Q: A tyrosine in a surface loop marks this site on the target, a GIY-YIG nuclease family protein from Agathobaculum.

The target's sequence is: PQKASGSLTQLPRWAFVGFENLILSFDELKEVVENDTDYELWQAAMAAVNAVYLIVDTKTGNRYVGSTYGYDGLLGRWSVYVATGGHGNNKGMISHLKSANHSCHDLQFTVLQVLSKALPDNQIIDAETLWKKKLLTYEPFGMNQN

The starting minibinder, 89 residues long, is: MKSKKERRREFKQLIRVLLELYADGKRDGNPLTEDELVKFLFENFPDQADFLKSLLKFKDLDEFLAKYRDKMKIADELFDEAEEEEEEQ

Predicted complex (target, then binder):
């Protein structure tokens, strides 16, 4: 299965084999997002879906659940995490990363559920809400503020 | 110094990020204010923020994003126009 751990191991550039076993560190995600010619198949696949995703701080076990619904699906949403240095403009994640003890390099990105881009936004939000409940990611147990 | 290729990549990422932030705000019922957008741009894209703001003339974020929502492929054209204007100044 395709697996990218939190290591600096080089990702397969010319093959993307699915989301089911995908685990990316922040640094690996940054590599995928910023090297469009090297990771064309990755970017195409990520842009073709929406998703409910899970971010874990691997040093603490703290968790954040989010979903995608924007212009470029999963690729678009995860590009914001790369551009912001980890926090994705989420208040809970911003607060988490302000601590000197926390680093974006400890963040792990995974997909909980692949969703059709044809799915209406309210149904994506319902799916996200269900995952937040299943994984108990609302504060104080995780990083989700709502 | 950053190459033209690197600056183009960063510009495309900026446009993608702006589209996603706009979509987040609309879905959550908390649209970005102009001040919040400017602050975000300076914090995350210091090389691009003044240029993008000047080029795009953000009078109406909804209109801007509607124009570019389906047109990420024209980001190269937007970058070229922005570079030409910067060089003229």
């Amino acid at each position: 299965p395709q697996k990218a751990s939190g290591s600096l191991t080089q990702l397969p550039r010319w093959a993307f084999v699915g989301f089911e076993n995908l685990i990316l560190s922040f640094d690996e995600l940054k590599e995928v997002v910023e090297n469009d010619t090297d990771y064309e198949l990755w970017q195409a696949a990520m842009a073709a879906v929406n998703a409910v995703y899970l971010i874990v701080d691997t040093k603490t076990g703290n968790r954040y659940v989010g979903s995608t619904y924007g212009y470029d699906g999963l690729l678009g949403r995860w590009s914001v995490y790369v551009a912001t240095g980890g926090h994705g403009n989420n208040k809970g994640m911003i607060s988490h990363l302000k601590s000197a003890n926390h680093s974006c390099h400890d963040l792990q990105f995974t997909v909980l559920q692949v969703l059709s881009k044809a799915l209406p936004d309210n149904q994506i939000i319902d799916a996200e809400t269900l995952w937040k409940k299943k994984l108990l990611t609302y504060e104080p147990f995780g990083m989700n503020q709502n | 110094m950053k190459s033209k290729k690197e600056r183009r990549r960063e510009f495309k990422q900026l446009i993608r990020v702006l589209l996603e932030l706009y979509a987040d705000g609309k879905r959550d019922g908390n649209p970005l204010t102009e001040d919040e957008l400017v602050k975000f741009l300076f914090e995350n894209f210091p090389d691009q923020a003044d240029f993008l703001k000047s080029l795009l003339k953000f009078k109406d974020l909804d209109e801007f994003l509607a124009k570019y929502r389906d047109k990420m492929k024209i980001a190269d054209e937007l970058f070229d126009e922005a570079e030409e204007e910067e060089e003229e100044q």

What kind of evidence is there about how they meet?

A: Every structure and binding outcome here is a computational estimate, and none has been measured. The starting design has no reliably predicted position on the target.

Q: What does L19M/L21M/R27A do, all in the binder's first helix?

A: With no settled pose, the old residues have no known partners. The mutant underperforms the start in silico and is dropped. It also lacks a dependable pose, so contacts offer no explanation.

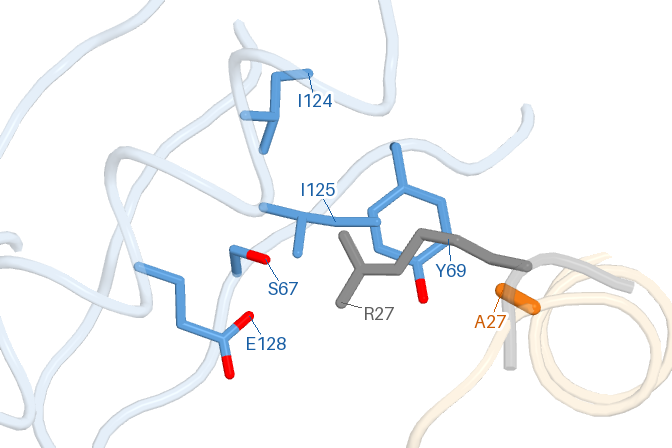
R27A is shown near target Y69, I125 and E128, with the old side chain gray, the new one orange and target residues blue. Only one of the repeated predictions is pictured each time, with dashes for its possible hydrogen bonds; a bond that most other predictions lack is treated as absent in the text.

Q: And E20Q, in the same helix?

A: Binder E20 likewise has no assignable contacts. The replacement is computed to be favorable and becomes the running best. A pose emerges, with Q20 lying against G76, R77 and V80 of a target helix. Glutamine keeps glutamate's shape without its charge, so it is probably easier to bury there.

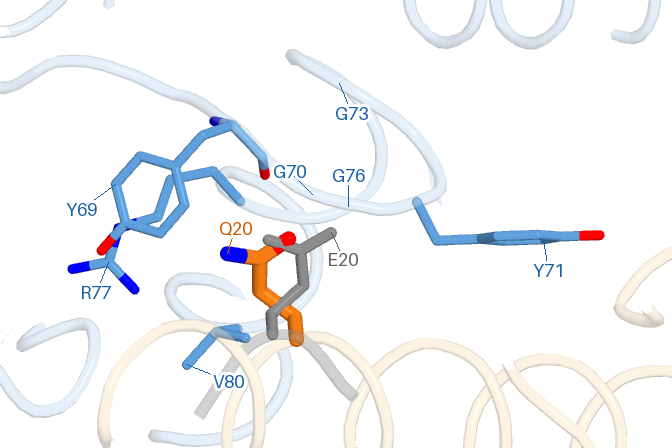
E20Q is shown with target Y69, G76, R77 and V80.

Q: What about R9Q, earlier in that helix?

A: Binder R9 hydrogen-bonds to the backbone of target E34. The mutant comes out level in silico and is not kept. Q9 bonds to target D36 instead, apparently an even trade between polar contacts.

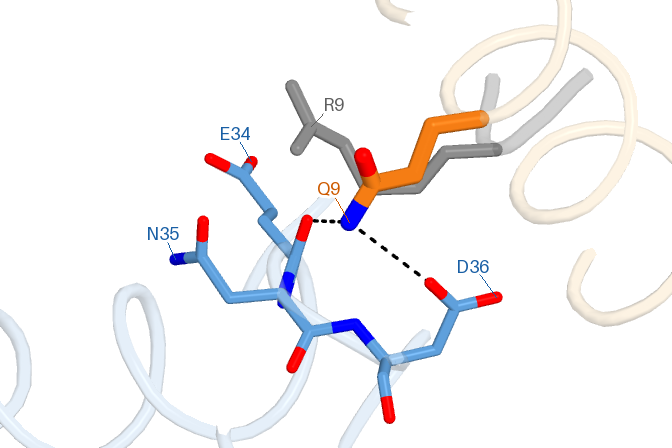
R9Q is shown beside target E34, N35 and D36.

Q: How does R9E/R16Q/R27N fare, replacing three first-helix arginines?

A: Binder R9 bonds to the target's E34 backbone. R16 forms a salt bridge with target D72 and rests on L75, G76 and S79, while R27 bonds to target S67 and lies against Y69 and I125. The mutant is computed to be strongly unfavorable, and the pose becomes unreliable. Removing so much positive charge near an acidic surface is a plausible cause, though no single replacement can be blamed.

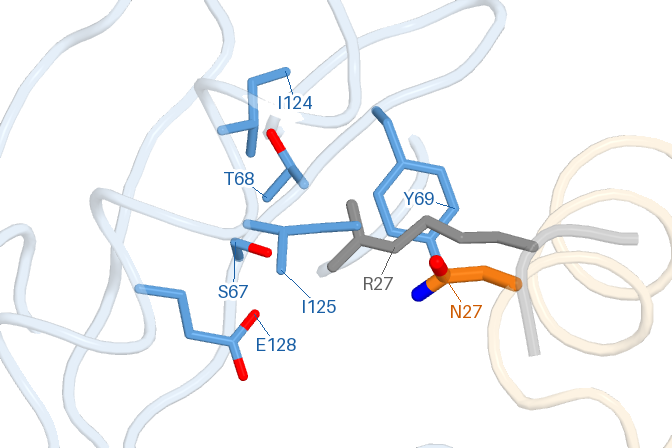
R27N, laid onto the earlier design's pose, is shown with target S67, Y69 and I125.

Q: What happens with K12M/L32K/F40P?

A: Binder K12, in the first helix, has no lasting contact. L32, in a loop, touches target N89, and F40, in the second helix, touches target T84. This mutant underperforms badly in silico, with no trustworthy pose. Proline may disrupt the second helix, and lysine may suit leucine's spot poorly.

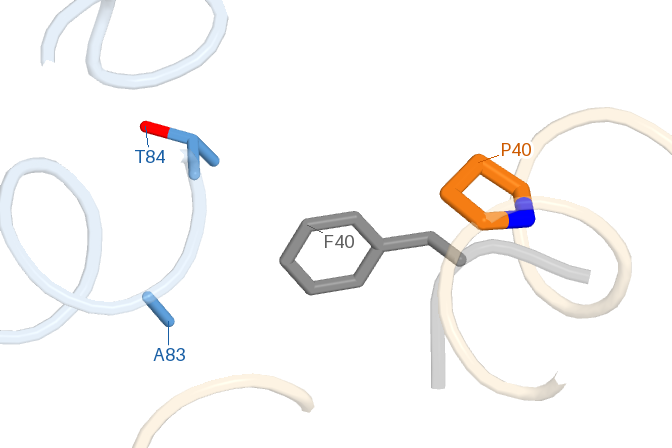
F40P, laid onto the earlier design's pose, is shown near target A83 and T84.

Q: And D70A/M72R?

A: Binder D70, in a loop, has no steady partner, and M72, in the fifth helix, leans on target Y71. The computed outcome is essentially unchanged, so the E20Q design remains the running best. Neither new residue holds on to the target. Binder Q13 gains a bond to the target's E34 backbone, while R16 loses its bridge to target D72 and L21 its contact with target N89. These shifts may offset each other.

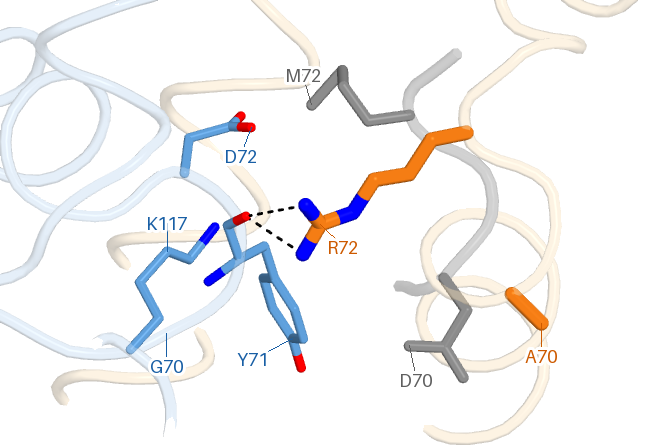
M72R and D70A are shown with target G70, Y71, D72 and K117.

Q: What comes of Q20E/R27M/K71M?

A: Binder Q20 rests on target G76, R77 and V80, and R27 engages S67, Y69 and I125. Binder K71, in the fifth helix, has no steady contact. The combination is computed to be highly unfavorable, and no clear pose survives. Restoring the starting glutamate could be enough to explain this, although the other replacements may contribute.

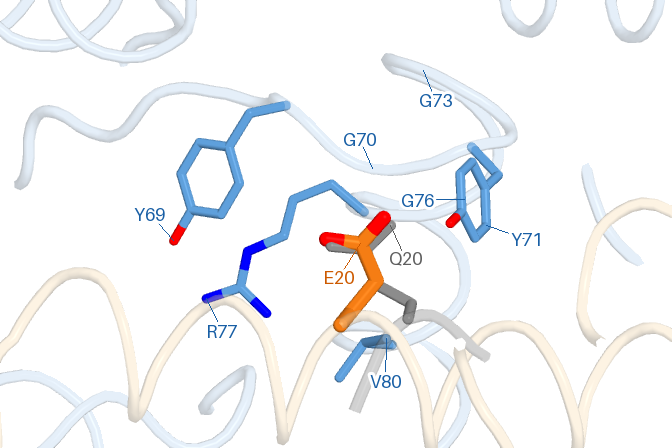
Q20E is shown with target Y69, G76, R77 and V80.

Q: What about M1G/R9Q/D35E?

A: Binder M1, at the chain's tip, and D35, in the second helix, make no sustained contact, while R9 bonds to the target's E34 backbone. The mutant outperforms the running best in silico and replaces it. Q9 both bonds to and nestles against target D36, while G1 and E35 stay unengaged. Since R9Q alone is neutral, the contacts do not readily explain the gain.

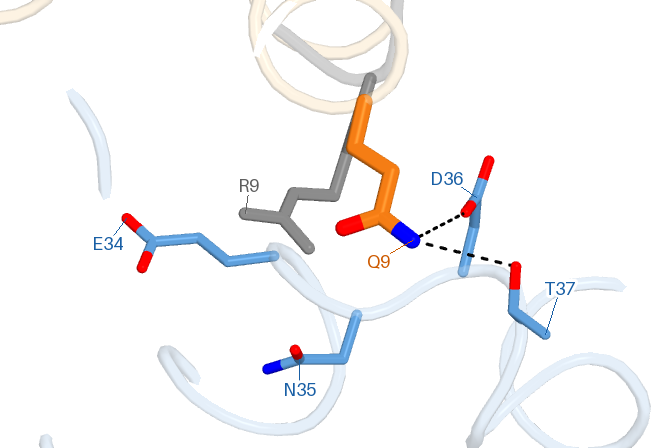
R9Q is shown with target E34, N35, D36 and T37.

Q: How about Q20F/R27E/F45M?

A: Binder Q20 sits on target G76, R77 and V80. R27 contacts S67, Y69 and I125 and now forms a salt bridge with target E128. Binder F45, in a loop, touches target A83. In silico the mutant underperforms by a wide margin and has no dependable pose. Phenylalanine may crowd the target helix, and glutamate at 27 would face a like charge.

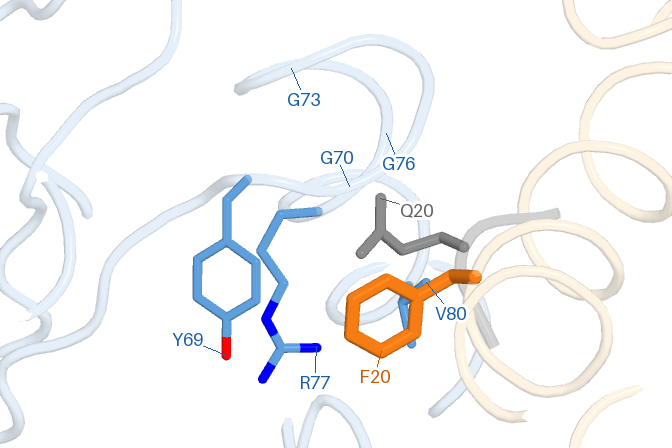
Q20F is shown with target Y69, G76, R77 and V80.

Q: And K12R/Q13L/N44G?

A: In the binder's first helix, K12 now forms a salt bridge with target D36, and Q13 lies against target V33 and E34. N44, in the second helix, grazes target A83. Together the replacements are computed to be favorable, and all are carried forward. R12 keeps the bridge, L13 rests on V33, and G44 still only brushes A83. Binder Q9 adds contact with target N35, and R16 gains hydrogen bonds to target Q43 and S79. That richer polar network may be the reason, but the credit is shared.

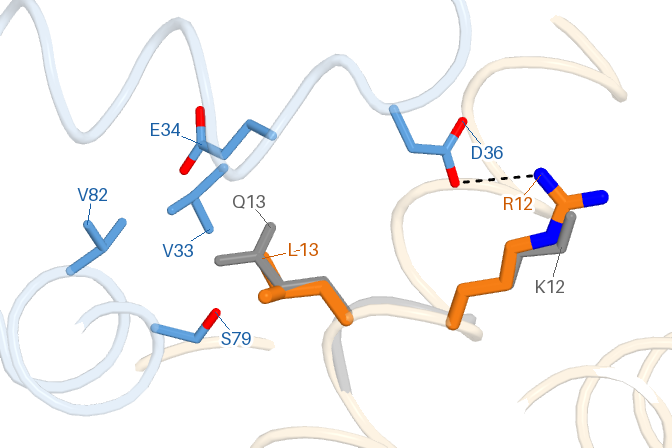
Q13L and K12R are shown with target V33, E34 and D36.

Q: What does A23V do?

A: Binder A23, in the first helix, only skims target G70. The mutant performs about equally in silico, so alanine stays. Valine reaches target Y69, but this extra nonpolar contact seems to add little.

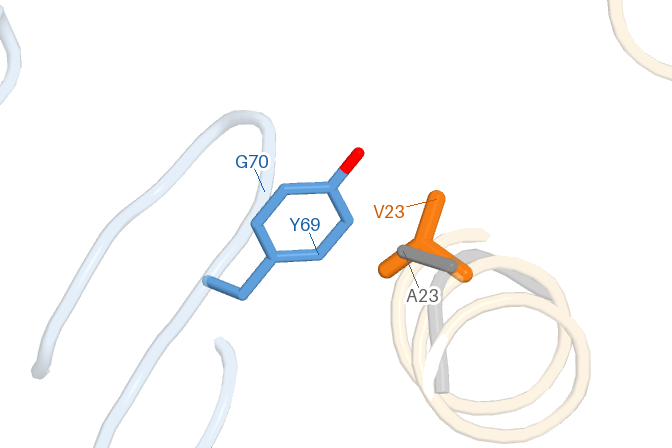
A23V is shown beside target Y69 and G70.

Q: What about R12Q/Q20L?

A: Binder R12 pairs with target D36. Q20 now bonds to the backbone of target Y69, besides resting on G76, R77 and V80. The computed effect is sharply unfavorable, leaving the pose uncertain. Glutamine cannot form the salt bridge and leucine's side chain cannot hydrogen-bond, so either loss could matter.

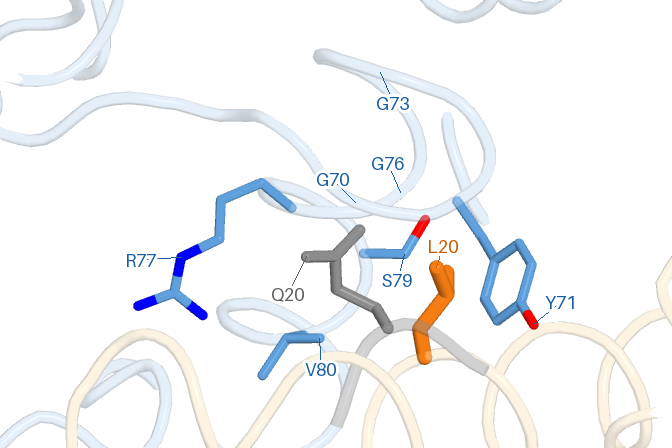
Q20L is shown with target G76, R77 and V80.

Q: How does K5G/L13K/R27Y turn out?

A: Along the binder's first helix, K5 bonds to and touches target T37, L13 sits on target V33, and R27 lies on target Y69. The mutant greatly underperforms in silico and cannot be placed reliably. Glycine may loosen the helix, lysine puts charge beside a valine, and tyrosine lacks arginine's charge and flexibility. Their effects cannot be separated.

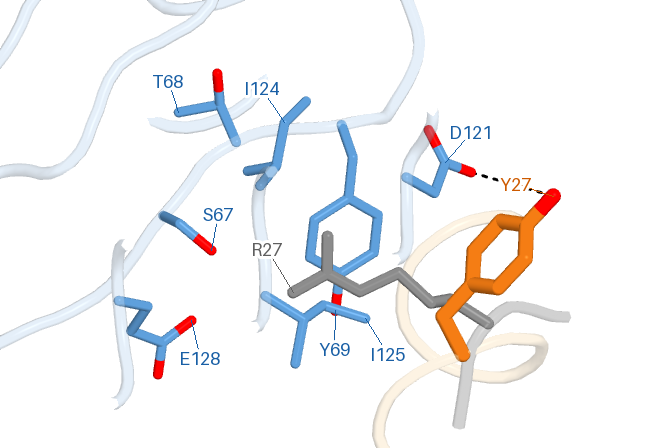
R27Y is shown with target Y69, D121, I125 and E128.

Q: And F40Q?

A: Binder F40, in the second helix, now rests against target N89. The replacement is computed to be roughly neutral and is not adopted. Q40 hydrogen-bonds to N89, which suggests that a polar contact can stand in for the ring.

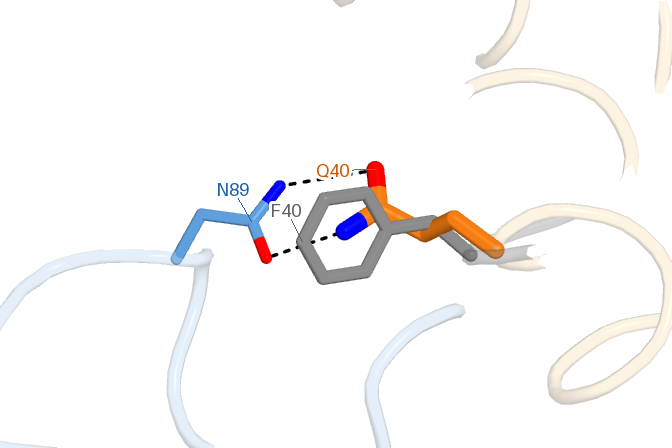
F40Q is shown next to target N89.

Q: What happens with D24I/R27I?

A: Binder D24, in the first helix, forms a salt bridge with target R77, and R27 lies on target Y69. This pair is computed to be very unfavorable, with no convincing pose. Isoleucines would leave R77 without its partner and probably cannot reproduce arginine's long reach across the tyrosine.

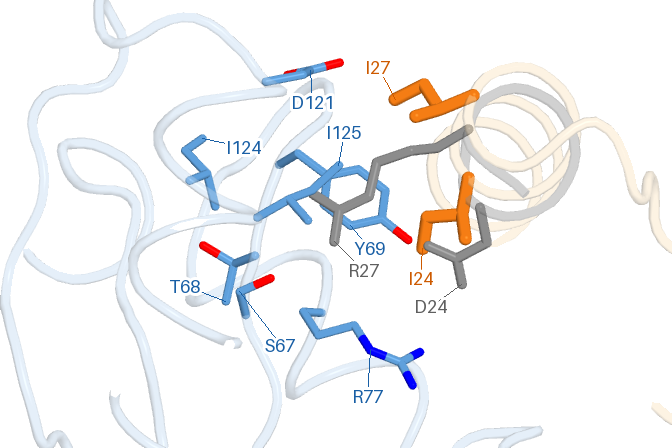
R27I and D24I, laid onto the earlier design's pose, are shown with target Y69, R77 and I125.

Q: What about E34P/R69K/E86A?

A: These binder positions lie in the second helix, a loop and the fifth helix, respectively, and none steadily touches the target. The mutant outperforms in silico and becomes the running best. The new residues make no steady contact either, but binder Q9 gains a bond to the backbone of target D36, and Q20 to that of target R77. The benefit is presumably indirect, perhaps through the binder's shape or reduced negative charge.

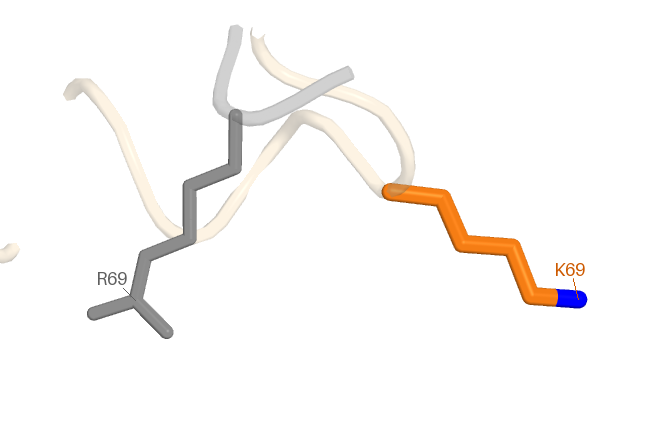
R69K is shown with the old binder laid onto the new pose, and no target residue is close enough to be drawn.

Q: And F40L/M72R?

A: Binder F40 now touches target T84, H87 and N89, and M72 leans on target Y71. The pair is computed to be favorable and is kept. L40 retains T84 and N89, while R72 has no steady partner. Binder L21 gains contact with target V80, though Q20 loses its bond to the R77 backbone and A23 its contact with target Y69. The smaller leucine may let the helices settle differently. M72R also appears in a neutral mutant, which hints at F40L without isolating it.

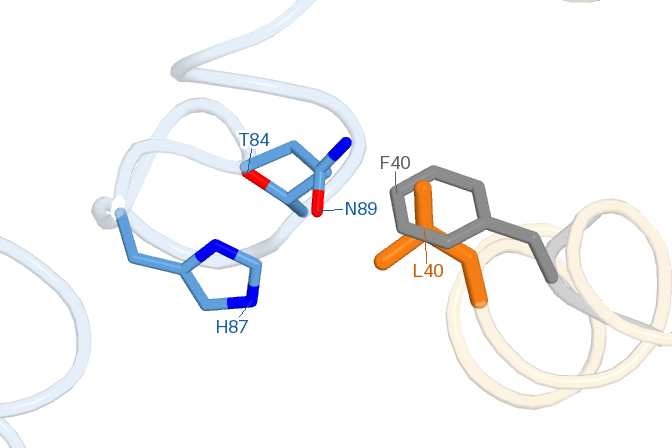
F40L is shown with target T84, H87 and N89.

Q: Which design is best overall?

A: The one just reached, which far outperforms the start in silico and has a confidently predicted interface. It carries M1G/R9Q/K12R/Q13L/E20Q/E34P/D35E/F40L/N44G/R69K/M72R/E86A.

Its sequence is: GKSKKERRQEFRLLIRVLLQLYADGKRDGNPLTPEELVKLLFEGFPDQADFLKSLLKFKDLDEFLAKYKDKRKIADELFDEAEEEAEEQ

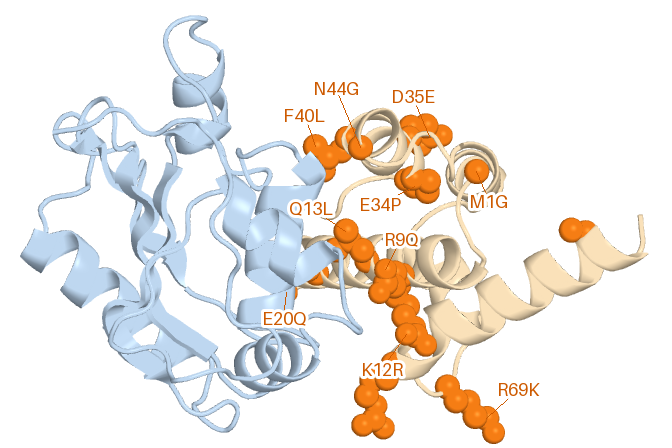
The whole final complex shows the target in pale blue, the binder in pale orange and the side chains that differ from the start as orange spheres.

Q: What does this target want from a binder?

A: The predictions favor one helix carrying most of the interface. At its center, binder position 20 suits a neutral amide that fits against target G76, R77 and V80 and bonds to the Y69 backbone. E20Q is the only replacement computed to be favorable on its own.

Toward the helix's start, the models favor polar and positive side chains: binder K5, Q9 and R12 engage the target's N35 to T37 loop, and R16 bonds to target Q43 and S79. Farther along, binder D24 supplies an acid for target R77 and bonds to Y69, while R27 stretches over target Y69, D121 and I125.

Nonpolar residues flank these contacts, with binder V17 and L21 on target V80, L19 on Y71, F45 on A83, and L40 on T84 and N89. Binder K71 also rests on target Y71. Position 40 tolerates glutamine too.

The predictions argue against glutamate or hydrophobic residues at binder position 20, proline at 40, and giving up R12, R16, D24 or R27. Every mutant lacking R27 underperforms in silico. Apart from the glutamate, however, these warnings rest on combined replacements, so each individual cost remains an inference.